Tuning a minibinder against a Glycomyces nucleotidyltransferase family protein

A tyrosine sits on a loop near the start of the target chain, just ahead of a helix lined with hydrophobic and basic side chains. The target is a nucleotidyltransferase family protein from Glycomyces, possibly one domain of it, and the binder is a helical miniprotein of 69 residues. Every structure here is computed, and each change in binding reflects how a model judges the interface, with nothing measured.

Target sequence: MAVDRSAAYDGVLLYKLVWRLVRDHRFDPNDFVLVGSARLWLEGIVGRLADIDIVARNETWERAQKIAHNYLHNGTYSGENTGAPVVQLYGKRIDVCPSWVGDRFDADELIDHADVISGLRHMSVADVVAYKRKLGRPKDRQDLARIRSRTAGLAITELPDRRPALSVPG

Starting binder: LEGKTVEDADKLSPRERLEVLKYMPDPFTDEEIIQIFDEGPESELFKEKKKVFQRAMIRYLEKKERERR

Predicted starting complex, target first:
Amino acid sequence: MAVDRSAAYDGVLLYKLVWRLVRDHRFDPNDFVLVGSARLWLEGIVGRLADIDIVARNETWERAQKIAHNYLHNGTYSGENTGAPVVQLYGKRIDVCPSWVGDRFDADELIDHADVISGLRHMSVADVVAYKRKLGRPKDRQDLARIRSRTAGLAITELPDRRPALSVPG
Amino acid sequence: LEGKTVEDADKLSPRERLEVLKYMPDPFTDEEIIQIFDEGPESELFKEKKKVFQRAMIRYLEKKERERR
């Protein structure tokens, strides 16, 4: 089975861009969170990551808007599903917003609930499930199915012996 | 004497690849990043930069092998 090596390196390239925003544009890792499919890629639930969405607050959000205005950039747009501003950087490979999915997920909730992985805050899998259930698009339903399959397998085989994990899926 | 291969590097998980990023210099300029995204997945520049990253992943694997001792 051939692995899509282009997709794997696209994810790495995208994370390199995030670290460039931290290093060169002083994005504060305490004030932004990677949302959407980035967490699913990290957990191996999806095999491809085409872009990274970021929710940012405070000075980090202000800096994203300044970058969009000055260079590298497509600029600031209105989000199709939320109406909130979206800063698109690096040819739409990095999107930065002040909130996620309208009124259900604001920046503070997402950042406060985030998991820190390799120094970057990531949306929890639980929060990914919640927003995809709310949106309910065909792509979101596919992702939810993948999450259910992986989570059921992982929970059975990796938990301490609360219940005997005697069954193997598939 | 033989080191790790490209095939070994290609098996690294996303989390392991993030660890490699911590240890390598940034090989891109802003212009190069824009060029890669404009050209898409088949970009020749991306293929060249991929080699740099693959070598970093191989060095990471060789370092882990030495540390098991």

That tyrosine, the target's Tyr9, initially meets the binder's fourth helix. The binder's second and third helices lie along the target's helix, and the loop between them faces the target's Arg20 and Arg23. Each mutant makes one replacement in the parent, the best design so far.

The binder's Lys50, in the fourth helix, rests against the target's Tyr9. Is binding worse or better with K50V?

Prediction: neither, so the parent stays. Valine also reaches Tyr9, which suggests that this contact does not need a positive charge.

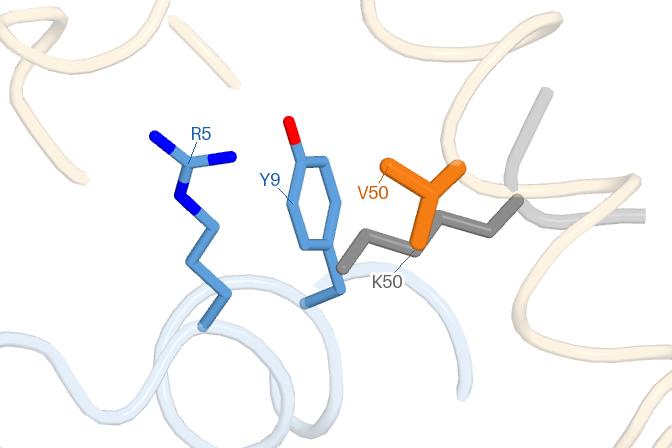
K50V near the target's Arg5 and Tyr9, with the old side chain gray, the new one orange and target residues blue. The close-ups each come from a single predicted structure, whose polar contacts are dashed; some don't hold up in repeat predictions, and the text doesn't count them.

Next door, the binder's Lys49 has no lasting contact with the target. Could K49W give a tighter hold?

Prediction: yes, a tighter hold, and this mutant becomes the parent. Tryptophan lies against the target's Tyr9, Val12 and Leu13. A broad ring probably covers this hydrophobic patch as a flexible, charged lysine cannot.

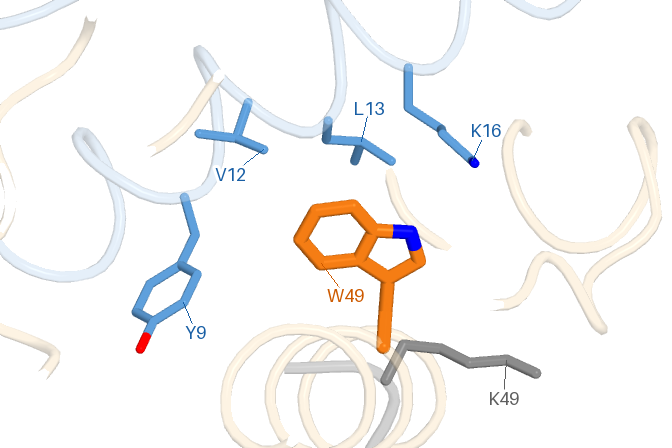
K49W with the target's Tyr9, Val12, Leu13 and Lys16.

In the binder's second helix, Glu19 hydrogen-bonds to the target's Ser118. Would E19F raise or lower binding relative to the parent?

Prediction: neither; binding likely stays level. Phenylalanine finds no steady partner, and the binder shifts on the target, its Phe37 meeting Tyr9 as Trp49 and Lys50 leave it. The hydrogen bond appears dispensable.

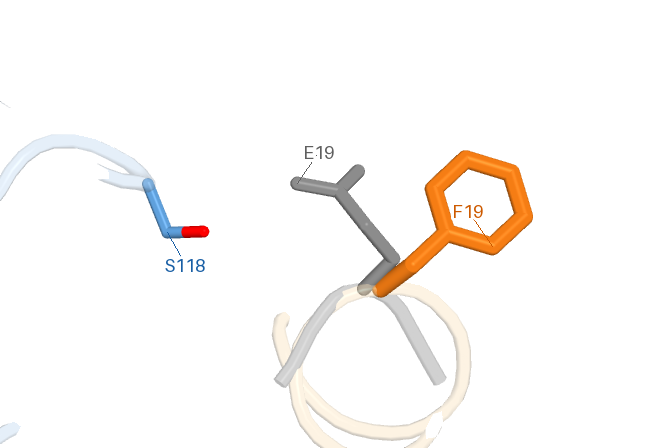
E19F beside the target's Ser118.

The binder's Phe28, in the loop after the second helix, hydrogen-bonds through its backbone to the target's Arg20. Is F28W worth synthesizing for tighter binding?

Prediction: probably not; binding looks unchanged. Tryptophan keeps the bond, as one would expect of a backbone interaction, and its larger ring adds no contact.

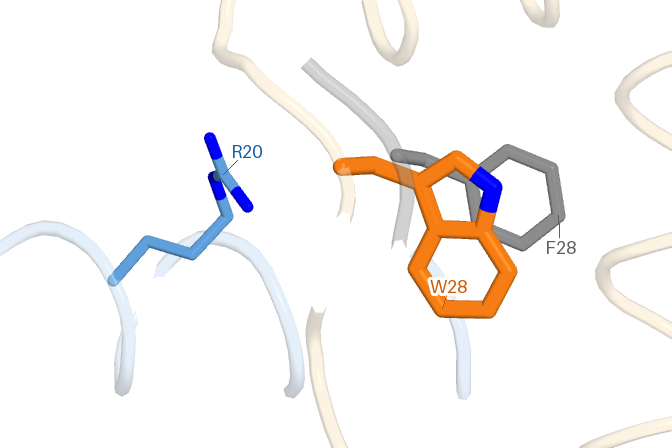
F28W beside the target's Arg20.

Return to the binder's Trp49, which covers the target's Tyr9, Val12 and Leu13. Does W49F reduce the hold?

Prediction: no, the hold is unaffected, and the parent keeps tryptophan. Phenylalanine touches the same residues plus Lys16. Either aromatic ring seems able to cover the patch.

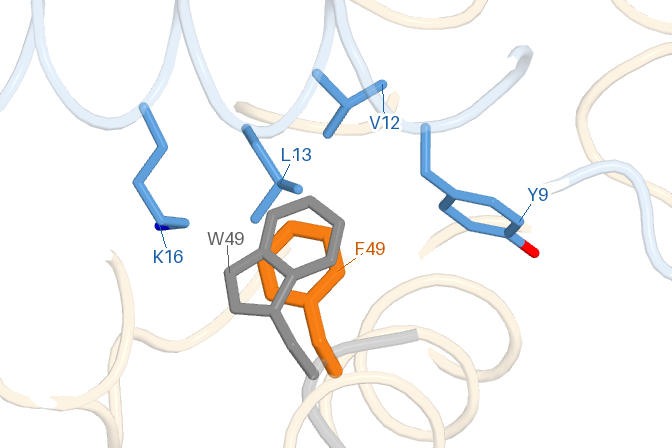
W49F with the target's Tyr9, Val12, Leu13 and Lys16.

The binder's Lys50 still leans on the target's Tyr9. Would K50N make a stronger or a weaker candidate?

Prediction: neither; it seems equivalent. The shorter, polar asparagine loses touch with the tyrosine. Taken with the valine mutant, this suggests that position 50 contributes little.

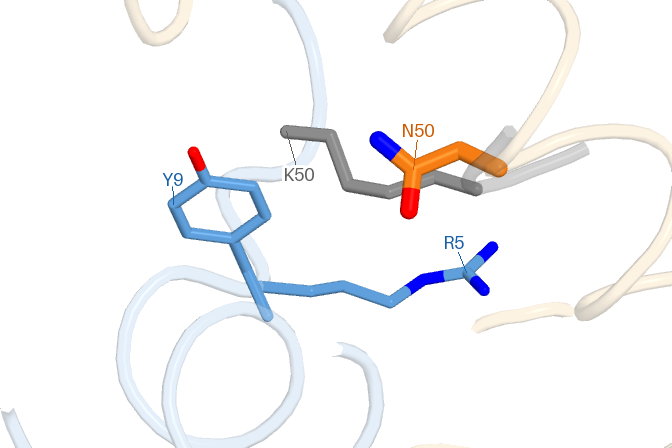
K50N near the target's Arg5 and Tyr9.

Phe46, also in the binder's fourth helix, is another neighbor of the target's Tyr9. Does binding improve or suffer with F46L?

Prediction: neither; it is essentially unchanged. Leucine makes no steady target contact, so this parent apparently manages without a ring here.

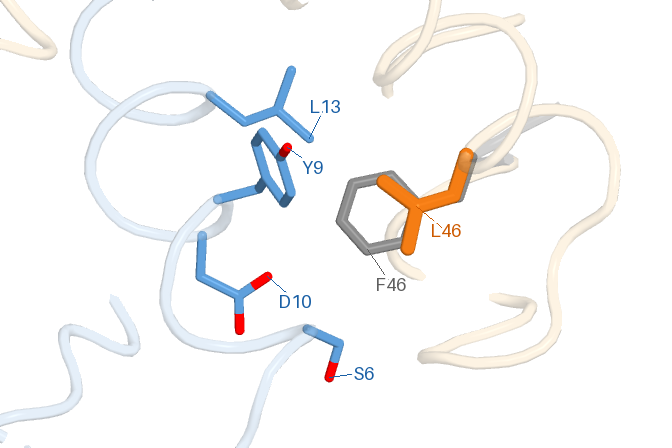
F46L with the target's Ser6, Tyr9, Asp10 and Leu13.

Farther along that helix, the binder's Met57 touched the target's Tyr9 at the start but has no regular partner in the parent. Could M57V tighten the hold?

Prediction: no, the hold stays similar. Valine also stays clear of the target. Tyr9 trades the binder's Trp49 and Lys50 for Phe37 and the backbone of Gly40, an exchange that seems to come out even.

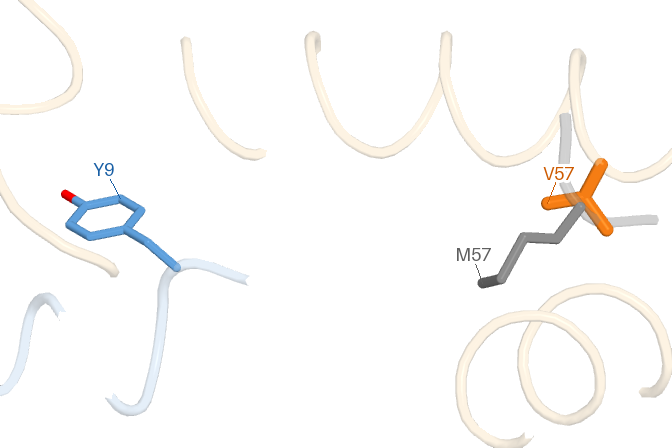
M57V near the target's Tyr9.

The binder's loop residue Asp26 forms salt bridges with the target's Arg20 and Arg23 and lies against Lys16. Should we expect D26A to raise or lower binding?

Prediction: lower it, most likely, so aspartate stays. Alanine only grazes Lys16, and both salt bridges vanish. This cluster of positive charges probably needs an acidic partner.

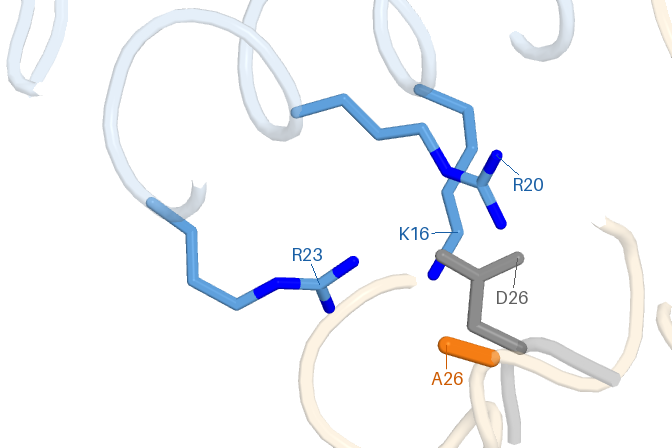
D26A facing the target's Lys16, Arg20 and Arg23.

Consider again the binder's Glu19 and its hydrogen bond to the target's Ser118. Is E19R worth making if the goal is tighter binding?

Prediction: probably not; binding looks the same. Arginine settles on no target residue, while the binder's nearby Arg17 gains a salt bridge to the target's Asp10. Position 19 seems to tolerate either charge as well as a ring.

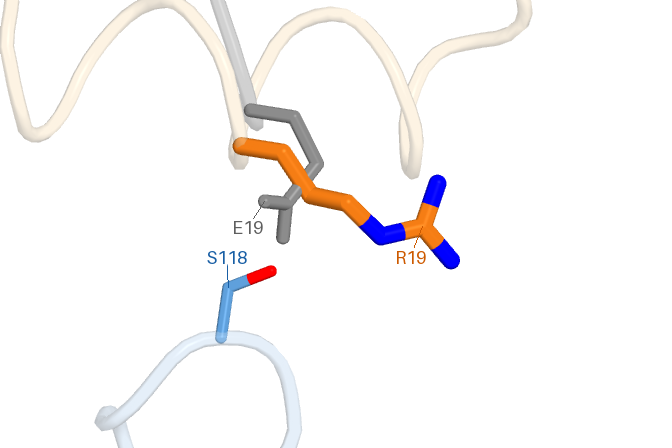
E19R beside the target's Ser118.

Asp30, in the binder's third helix, forms a salt bridge with the target's Arg20 and both touches and hydrogen-bonds to Tyr90. Does D30E loosen the hold?

Prediction: no, it stays much the same. Glutamate keeps the Tyr90 bond and adds one to the target's His25, but it meets Arg20 without the salt bridge and approaches the like-charged Asp24. The gains and losses plausibly cancel.

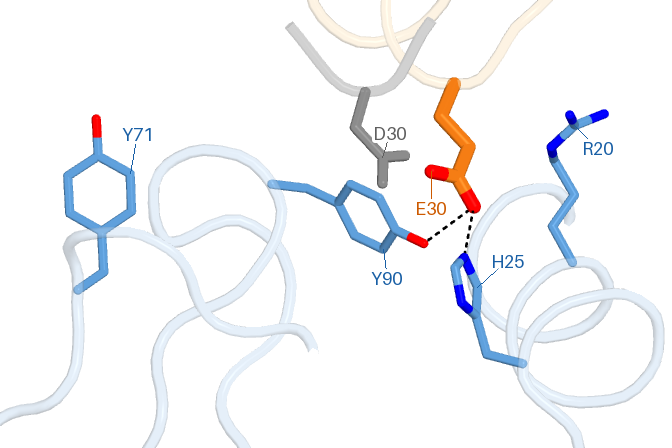
D30E with the target's Arg20, His25, Tyr71 and Tyr90.

In the same helix, the binder's Phe37 nestles against the target's Leu13, Leu14, Leu17 and Arg93, with a backbone hydrogen bond to that arginine. Would F37H be a stronger or a weaker candidate?

Prediction: stronger, it seems, and it becomes the parent, carrying Trp49 along. Histidine gives up Leu17 but keeps the other neighbors, reaches the target's Asp10 and hydrogen-bonds to Arg93. A polar ring may better suit a spot where leucines border charged residues. The binder's Asp26 also gains a salt bridge to Lys16, which may help.

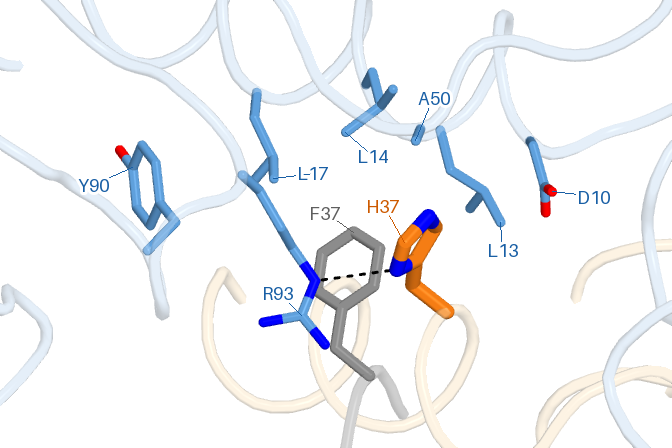
F37H among the target's Asp10, Leu13, Leu14, Leu17, Ala50, Tyr90 and Arg93.

Lys11, in the binder's first helix, makes no steady contact with the target. Is binding worse or better with K11N?

Prediction: worse, so lysine stays. Asparagine does not engage the target either. Elsewhere the binder's Glu31 leaves the target's Leu72 and its Thr29 gains a backbone bond to Arg20, but these distant changes offer no clear explanation.

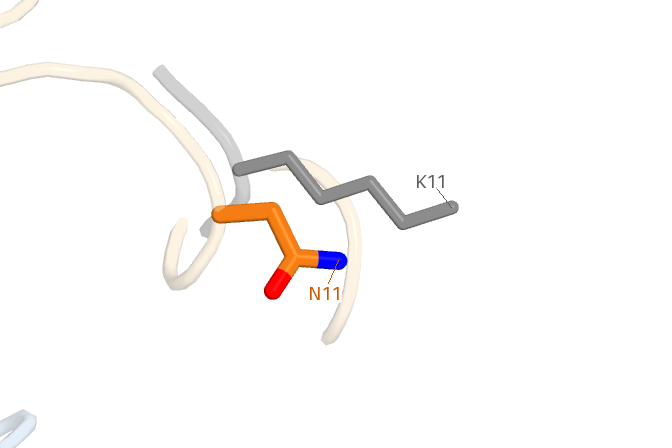
K11N, with no target residue close enough to be drawn.

The binder's Ile34, in the third helix, sits against the target's Tyr90. Could I34E give a firmer grip?

Prediction: no, a far looser one. Glutamate still touches Tyr90, but the binder's Glu31 loses the target's Tyr71 and Leu72, and its Ile33 loses Lys16. Putting a charge against this largely nonpolar surface is probably costly and may unsettle the helix.

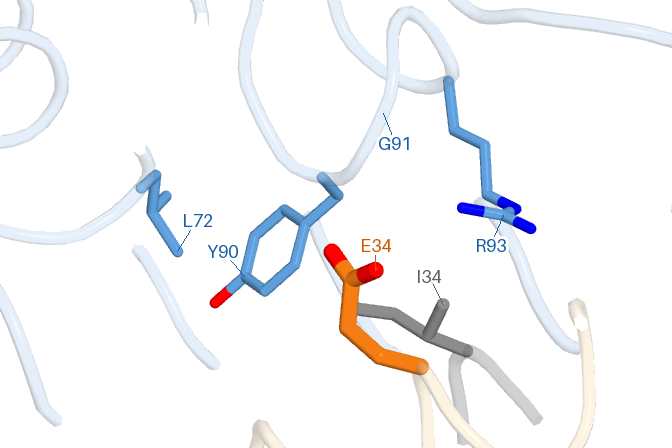
I34E with the target's Leu72, Tyr90, Gly91 and Arg93.

In the current parent, the binder's Phe46 still touches the target's Tyr9. Would F46N raise or lower binding?

Prediction: lower it, most likely. Asparagine loses Tyr9, and so does the binder's Trp49. Leucine lost that contact without penalty, though in the earlier parent, so the trouble may be a small polar group where hydrophobic bulk supports the neighboring side chains.

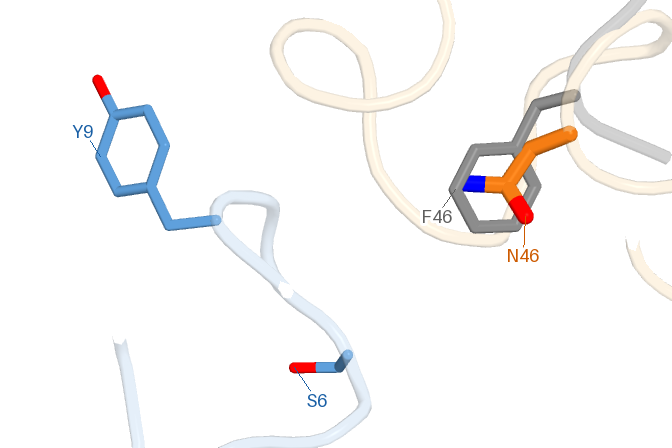
F46N near the target's Ser6 and Tyr9.

With that same Phe46 against the target's Tyr9, is F46W worth synthesizing for a tighter hold?

Prediction: no, it probably binds worse. Tryptophan meets the target's Ala7 instead, while the binder's His37 leaves Asp10 and picks up Tyr9. The larger ring may not fit, which would make size matter here along with hydrophobicity.

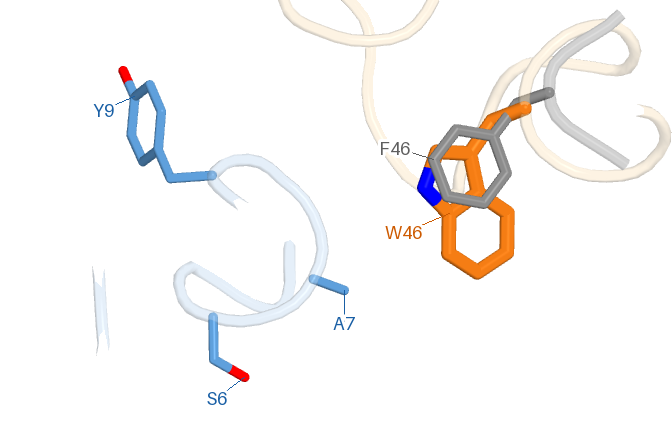
F46W with the target's Ser6, Ala7 and Tyr9.

Lys22, in the binder's second helix, only brushes the target's Ser118. Does K22E reduce the hold?

Prediction: yes, the hold is reduced. Glutamate has no steady partner, the binder's Leu18 and Glu19 both lose Ser118, and its Leu21 loses the target's Lys16. Reversing the charge may disturb how this helix sits, although the contacts do not show why.

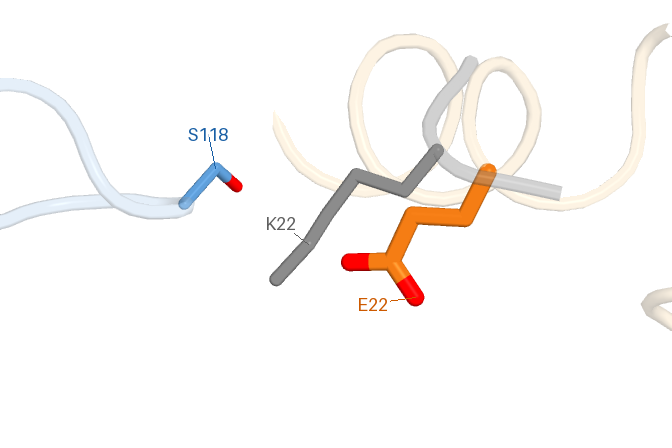
K22E beside the target's Ser118.

The best design overall carries K49W and F37H. Its modelled interface is confident, and it is predicted to bind far better than the starting binder.

Final binder: LEGKTVEDADKLSPRERLEVLKYMPDPFTDEEIIQIHDEGPESELFKEWKKVFQRAMIRYLEKKERERR

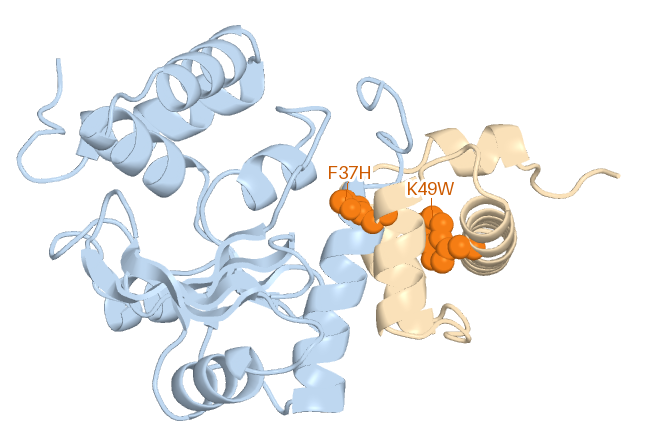
The whole final complex, with the target pale blue, the binder pale orange and the side chains that differ from the start as orange spheres.

So what does this target want? The predictions favor an aromatic ring at binder position 49, tryptophan or phenylalanine, over the target's Tyr9, Val12 and Leu13. They favor histidine over phenylalanine at 37, between the target's leucines and its Asp10 and Arg93. Position 26 suits an acid facing Lys16, Arg20 and Arg23, position 34 a hydrophobic side chain against Tyr90, and position 46 a medium-sized hydrophobic one near Tyr9. The binder's Pro14, Leu18, Leu21, Ile33 and Phe53 supply further nonpolar contact in the model, though none is tested here.

Positions 19, 28, 30, 50 and 57 accept the replacements tried, with no predicted gain. The predictions argue most strongly against glutamate at 34, and also against removing the acid at 26 or placing asparagine or tryptophan at 46. They favor keeping the lysines at 11 and 22 as well, even though these have little or no contact with the target.